Designing a nanobody against a DUF4351 domain-containing protein from Moorena

The target, a DUF4351 domain-containing protein from Moorena: MQESVVYQRIIRQGLEQGKRNEVKLIIRLLNRRLGQINPQLQNQIEELSFDQLEDLGEALLDFETEVDLTNWLHQFRDK

The starting nanobody, numbered sequentially like the target: QVQLVESGGGLVQAEGSLRLSCLVSGDVSIYLFMGWYRQAPGKQREFVARINRFGGTKYADSVRGRFTISKDNSKKTLYLQMGSLQPEDTAVYYCRLLGLGGYWGQGTQVTVSS

Predicted starting complex, target first:
Amino acid sequence: MQESVVYQRIIRQGLEQGKRNEVKLIIRLLNRRLGQINPQLQNQIEELSFDQLEDLGEALLDFETEVDLTNWLHQFRDK
Amino acid sequence: QVQLVESGGGLVQAEGSLRLSCLVSGDVSIYLFMGWYRQAPGKQREFVARINRFGGTKYADSVRGRFTISKDNSKKTLYLQMGSLQPEDTAVYYCRLLGLGGYWGQGTQVTVSS
């Protein structure tokens, strides 16, 4: 019986929901600090890992403009 | 409003241990992580450790293997177990919660004597 497969699926679903919740919180924090941000930037934030989202959470407290967010995100983009 | 109250700091000899606590009170329905930062005299405040709502942790390289962050959700308390302490760990340690805003405690002094 494949109980480990079911268990692994449950764990993955919980991690994915957790990430969606972190993205929502990051967007809320950015909106409070910068005003509503560009939707393309929101899409980039949704692609970040847990660690990157939490690094962004720390960094955004020092942002003054949307350009600060754009600059911060550039460190993770390929050309 | 969110309040963070640290305790557990003090004077300890090198190679000793301390456990810091941070009691979280107020309306904390949404947060990204809780963590510990420290600031030694004349230096910038630096990251020590953080833990997210799901138990994921991250540590500064300088403390990895010596410090352990944990939380007790039922007691609304964040902990930092500090082992193998060295004089360079001397600093004011701050509890942090990153939620709807960035919150800091008032800090607790840790002094490690040689």

The structures and all effects on binding are a prediction model's best guesses, and none has been measured.

1. What happens with F54I in CDR2 and G99E in CDR3? Predicted binding is stronger. The starting nanobody has no reliable placement on the target, but this mutant settles against its helices. The binder's Ile54 rests on the target's Leu15 and Phe50, a natural home for a hydrophobic side chain, while its Glu99 only grazes the target's Leu25 and Leu29. The contacts point toward the isoleucine, though the swaps arrive together and neither can claim the credit. Both are carried forward.

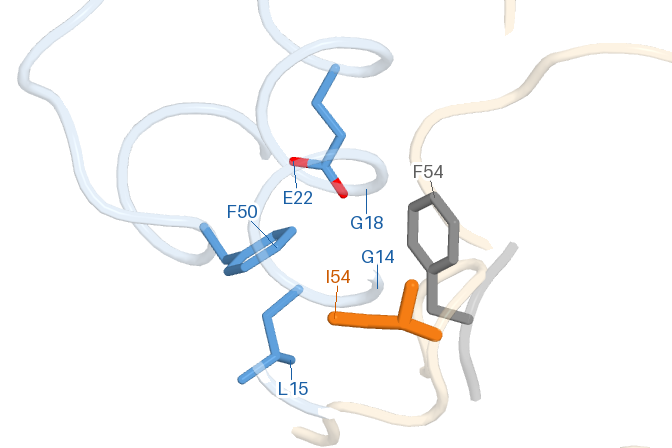
F54I near the target's Leu15, Gly18 and Phe50, with the old side chain in gray, the new one in orange and target residues in blue. Dashes in these pictures mark polar contacts in a single prediction; the text goes by what most predictions agree on, which may be fewer bonds.

2. How does I30D in CDR1 fare? It is predicted to be advantageous, and joins the best design so far. The binder's Ile30 lay against the target's Leu25, which Asp30 merely brushes, while the binder's Leu100 gains a contact with the target's Arg32. The lighter touch on Leu25 hardly explains a gain, but an acid may suit the neighborhood, since this target helix carries several arginines.

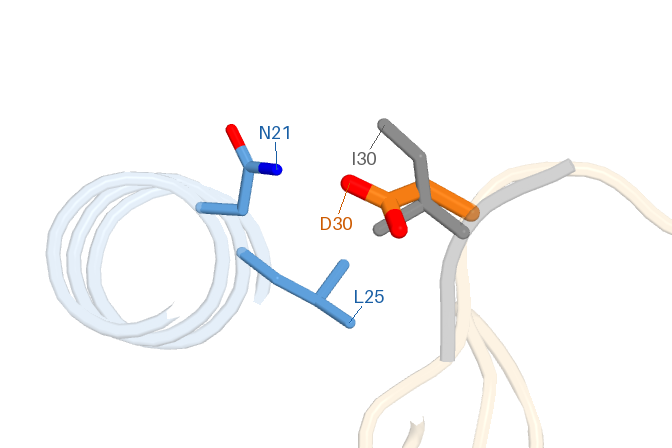
I30D beside the target's Asn21 and Leu25.

3. Can CDR1 also take L32H? The swap is predicted to be severely damaging and is dropped. The binder's Leu32 nestles among the target's Leu25, Ile26, Glu22 and Glu54, bridging two helices. With histidine there, the model cannot place the nanobody with any certainty. A flat, polar ring is probably a poor substitute in this largely greasy spot.

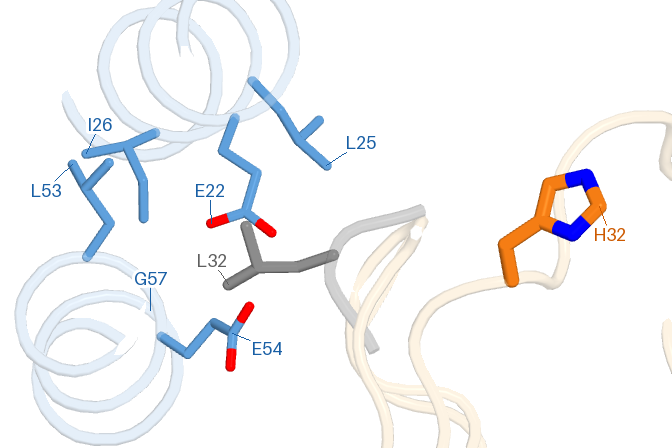
L32H overlaid on the earlier pose, among the target's Glu22, Leu25, Ile26 and Glu54.

4. What about F33I in CDR1 together with L100Y in CDR3? Predicted binding is far weaker, so neither stays. The binder's Phe33 lay across the target's Glu54 and Glu58, and its Leu100 leaned on the target's Leu29 and Arg32. The mutant has no dependable binding mode. Isoleucine may cover the glutamates' carbon stems less well than a broad ring does, but the two swaps cannot be judged separately here.

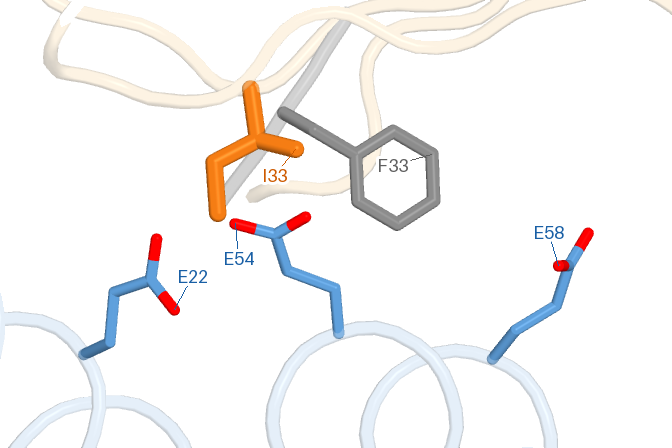
F33I overlaid on the earlier pose, with the target's Glu22, Glu54 and Glu58.

5. Where do N52Q in CDR2 and L98F in CDR3 lead? To much weaker predicted binding, and both are discarded. The binder's Asn52 was hydrogen bonded to the target's Glu54, and its Leu98 sat against the target's Gly57 and Glu58. The model is now unsure where the nanobody belongs. Both swaps add size, so the longer amide might overshoot its partner, or the ring might crowd the helix.

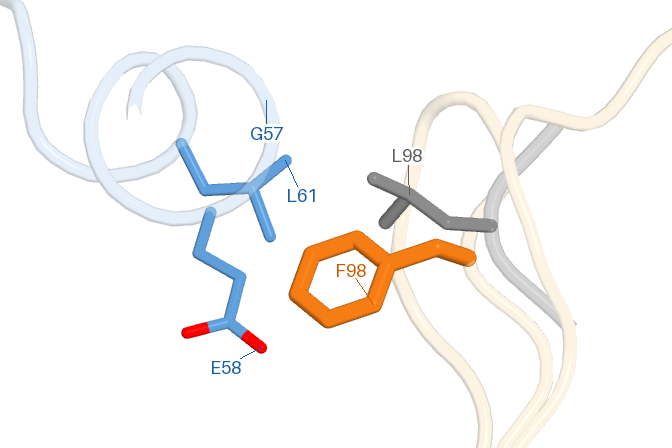
L98F next to the target's Gly57, Glu58 and Leu61.

6. And L98T on its own? This too is predicted to be very damaging, and leucine stays. The target's Gly57 has no side chain, leaving a shallow patch on the helix that the binder's Leu98 covers along with part of the target's Glu58. Threonine is shorter and more polar, and probably cannot do that job. No convincing complex remains.

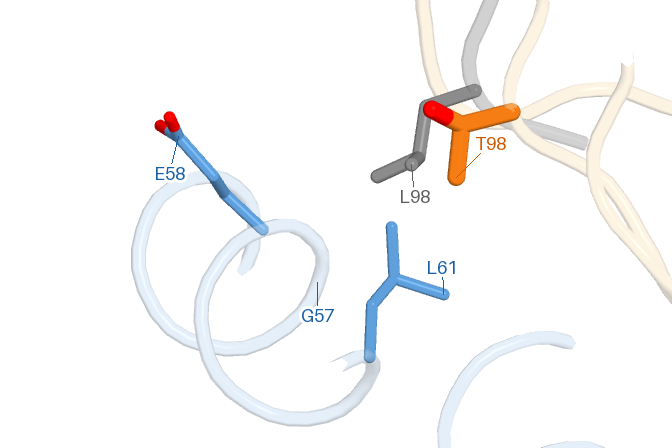
L98T next to the target's Gly57, Glu58 and Leu61.

7. How does CDR2 respond to R50Y and K58D? Predicted binding falls sharply, and the pair is set aside. The binder's Arg50 formed salt bridges with the target's Glu54 and Asp55 and a hydrogen bond to the backbone of its Asp51. The binder's Lys58 also paired with that Asp55. Removing both positive charges and facing an acidic patch with another acid plausibly explains why the mutant finds no secure position, though each swap's share is unknown.

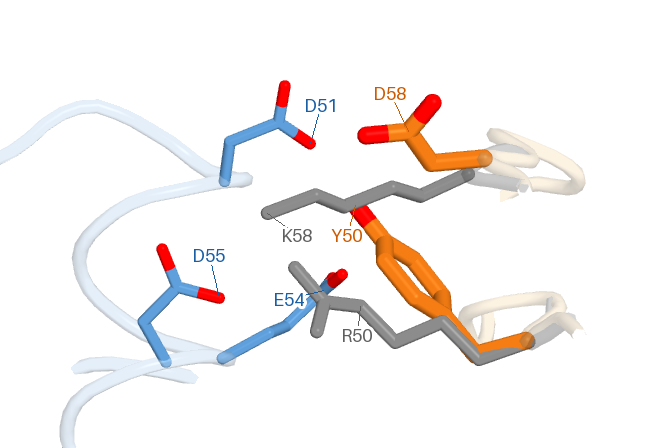
R50Y and K58D overlaid on the earlier pose, opposite the target's Asp51, Glu54 and Asp55.

8. What do R96Q and L100V do in CDR3? Together they are predicted to be highly damaging, leaving the best design so far unchanged. Glutamine cannot reproduce the salt bridge from the binder's Arg96 to the target's Glu58, and valine has less reach than the binder's Leu100 had toward the target's Leu29 and Arg32. Either could be why the placement becomes unreliable.

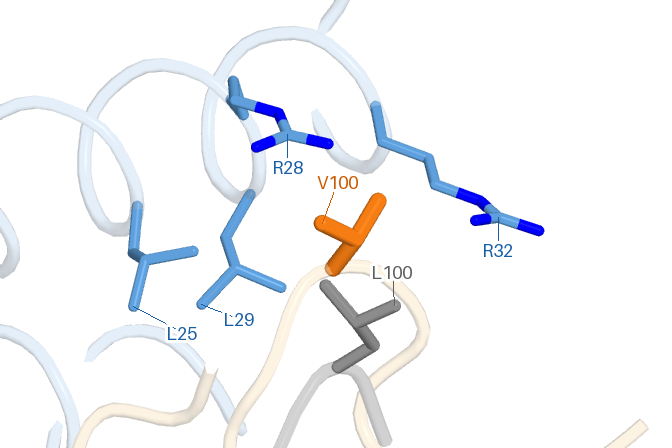
L100V with the target's Leu25, Arg28, Leu29 and Arg32.

9. What if the only swap is R96V? Predicted binding is again far weaker, with no trustworthy pose, so arginine is kept. This mutant isolates the binder's position 96, and its salt bridge to the target's Glu58 looks essential to the modelled complex. Losing that charge could also account for the previous result without any help from L100V.

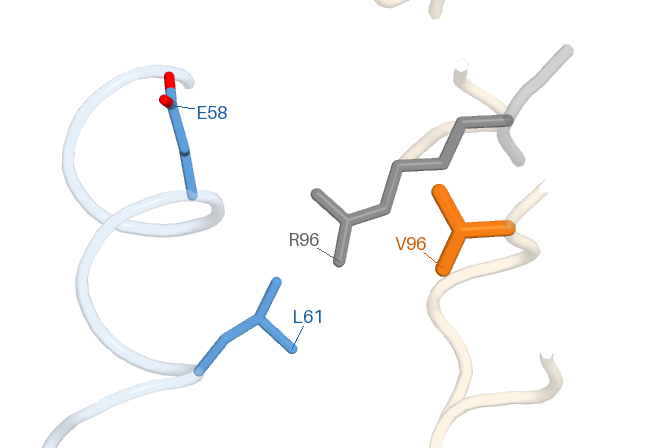
R96V near the target's Glu58 and Leu61.

10. What comes of D30A and Y31L in CDR1? The pair is predicted to do heavy damage and is not kept. The binder's Asp30 and Tyr31 only skimmed the target's Leu25, yet the mutant has no well-defined place on the target. Such light contacts do not explain the loss. The aspartate's charge or the shape of the loop may matter more than they suggest.

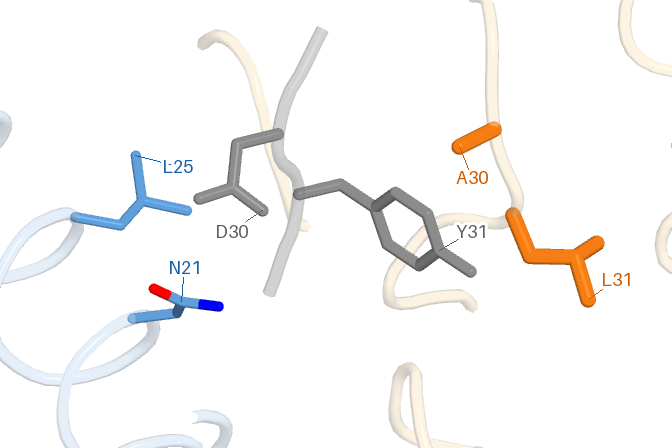
D30A and Y31L overlaid on the earlier pose, beside the target's Asn21 and Leu25.

11. What is the effect of G55D and G56L in CDR2? Predicted binding is stronger, and this becomes the best design so far. Neither glycine had a lasting contact with the target, and the binder's new Asp55 has none either. Its Leu56, however, joins Ile54 on the target's Leu15 and Phe50. The binder's Ile54 also gains the target's Gly18, and its Asn52 adds a hydrogen bond to the target's Glu22. Fuller cover of the hydrophobic patch is a likely reason, although replacing the glycines could also steady the loop.

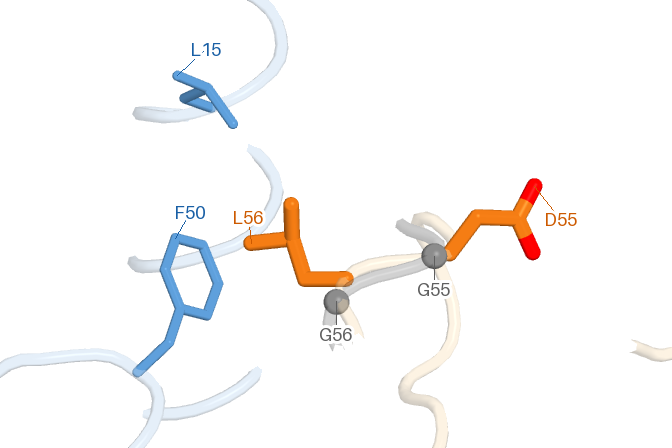
G56L and G55D with the target's Leu15 and Phe50.

12. How do L56F in CDR2 and L98M in CDR3 compare? Predicted binding is weaker, so both leucines remain. The binder's Phe56 meets the same target residues as before, Leu15 and Phe50, but its neighbor Ile54 loses the target's Gly18. Meanwhile the binder's Met98 lies against the target's Leu61 instead of Gly57 and Glu58. Each loop seems to fit a little differently, and either could be responsible.

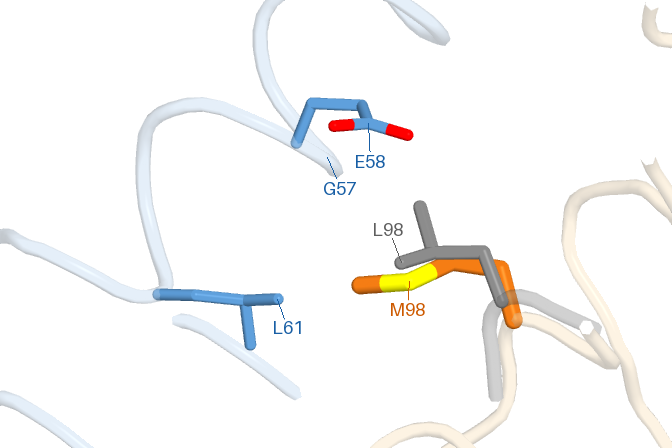
L98M with the target's Gly57, Glu58 and Leu61.

13. What does L100W do in CDR3? It is predicted to be tolerated, with binding about the same, and leucine is retained. The binder's Trp100 keeps the contacts with the target's Leu29 and Arg32 and extends to its Arg28. Aromatic rings often lie well against arginine, but the extra surface brings no clear benefit. Since a large ring fits here, F33I becomes the likelier culprit in mutant 4.

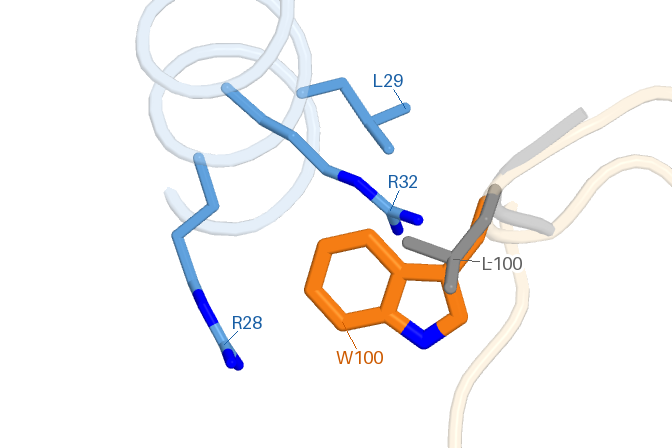
L100W against the target's Arg28, Leu29 and Arg32.

14. What follows from N52K and K58N in CDR2? Predicted binding is much weaker, and neither is adopted. The binder's Asn52 was hydrogen bonded to the target's Glu22 and Glu54, and its Lys58 was paired with the target's Asp55. The loop keeps its net charge, yet the model can no longer settle on a pose. That suggests the position and length of each polar side chain matter, beyond a general attraction to the acidic surface.

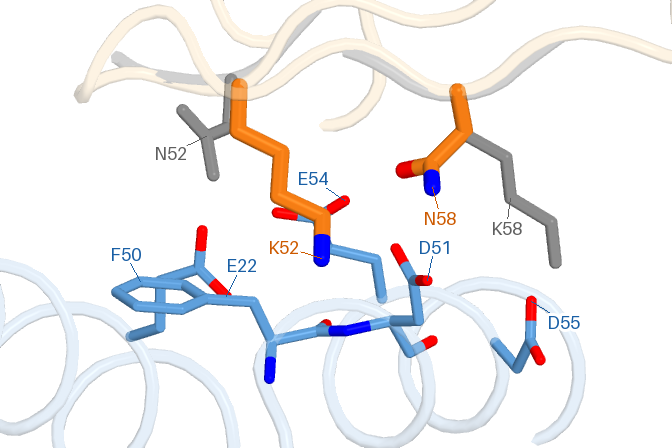
N52K and K58N overlaid on the earlier pose, facing the target's Glu22, Glu54 and Asp55.

15. How does CDR1 handle Y31Q with F33K? The combination is predicted to be strongly damaging and is left behind. The binder's Tyr31 had only a glancing contact with the target's Leu25, while its Phe33 covered the target's Glu54 and Glu58. Lysine might seem a good partner for those acids, but no credible complex emerges. The site may need the ring's shape more than another charge, though Y31Q could contribute.

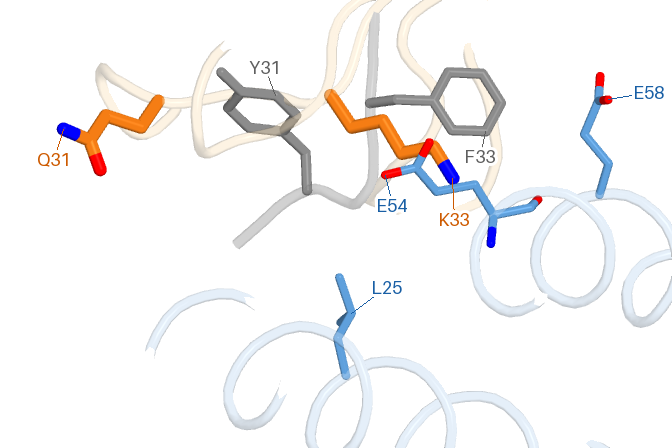
F33K and Y31Q overlaid on the earlier pose, near the target's Leu25, Glu54 and Glu58.

16. What about F33Y alone? Predicted binding is far weaker, and phenylalanine stays. The binder's Tyr33 makes no consistent contact with the target, where Phe33 had rested on Glu54 and Glu58, and the binder's Leu32 loses the target's Glu54 as well. A single added hydroxyl is enough to disturb the interface, perhaps because the ring sits too snugly to leave room for it.

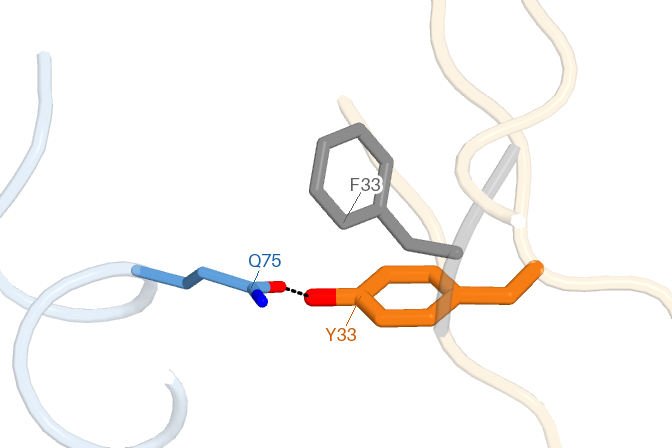
F33Y with the target's Gln75, the old binder overlaid on the new pose.

17. How does L98I fare in CDR3? The swap is predicted to be tolerated, with no real change in binding, so the best design so far keeps leucine. The binder's Ile98 only lightly meets the target's Gly57, Glu58 and Leu61, but its Leu32 picks up Gly57, which may compensate. Isoleucine branches just as threonine does, so the trouble with L98T was probably its small size or polarity.

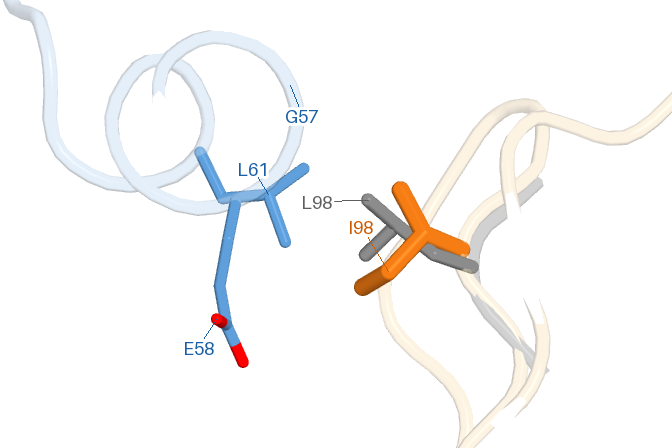
L98I beside the target's Gly57, Glu58 and Leu61.

18. What happens with Y31D and F33M in CDR1? Predicted binding drops steeply, and neither is carried forward. The binder gives up Tyr31's faint contact with the target's Leu25 and Phe33's cover of the target's Glu54 and Glu58, and its placement becomes uncertain. Flexible methionine may be a poor stand-in for a rigid ring, in line with the other swaps at position 33, but Y31D cannot be cleared.

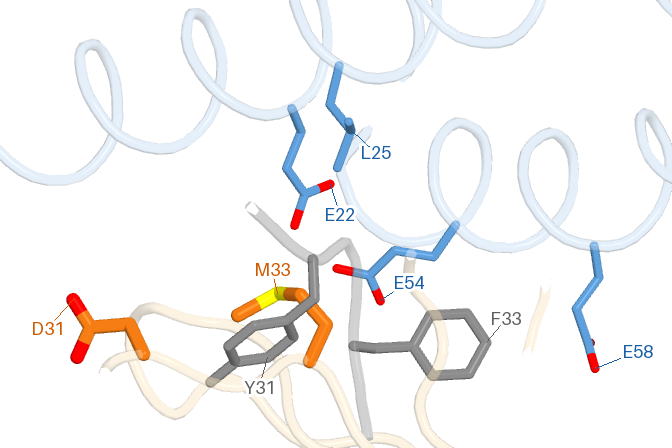
F33M and Y31D overlaid on the earlier pose, with the target's Glu22, Leu25, Glu54 and Glu58.

The best design overall is mutant 11, which carries I30D, F54I, G55D, G56L and G99E. Its predicted binding is far stronger than that of the starting nanobody, and its interface is modelled with confidence.

Its sequence: QVQLVESGGGLVQAEGSLRLSCLVSGDVSDYLFMGWYRQAPGKQREFVARINRIDLTKYADSVRGRFTISKDNSKKTLYLQMGSLQPEDTAVYYCRLLELGGYWGQGTQVTVSS

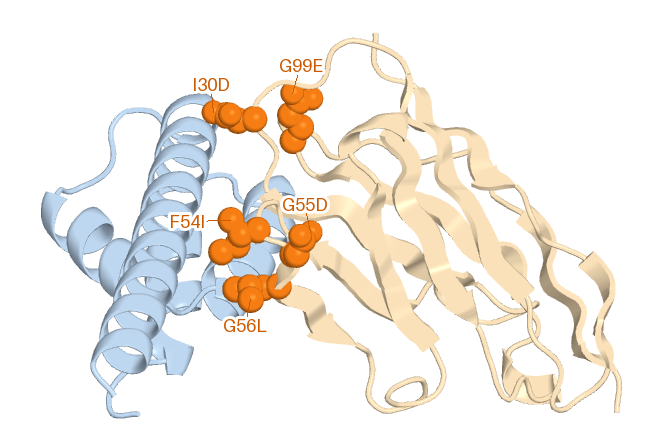
The final complex, with the target in pale blue, the binder in pale orange and the side chains that differ from the start as orange spheres.

So what does this target want from a binder? The predictions favor precisely placed basic and polar side chains along its acidic helix. The binder's Arg50 pairs with the target's Asp51, Glu54 and Asp55, its Lys58 with Asp55, and its Arg96 with Glu58. The short amide of the binder's Asn52 hydrogen bonds to the target's Glu22 and Glu54, and framework Tyr37, never varied, does the same to Glu58. Of these, only Arg96 was tested alone. On the neighboring helix an acid is favored, with the binder's Asp30 forming a salt bridge to the target's Arg28 in the final model.

Around those charges, the predictions favor hydrophobic side chains of the proper shape. The binder needs Leu32 against the target's Leu25 and Ile26, Phe33 over Glu54 and Glu58, and leucine or isoleucine at position 98 by Gly57. Its Ile54 and Leu56 cover the target's Leu15 and Phe50, while position 100 accepts leucine or tryptophan against Leu29 and Arg32.

The predictions argue against removing the binder's positive charges opposite the acidic patch, putting polar residues at positions 32 or 98, and replacing Phe33, even with tyrosine. Extra bulk brings no predicted gain in the enlarged leucine sites at 56 and 100, and lightly touching residues in CDR1 should not be assumed free to change.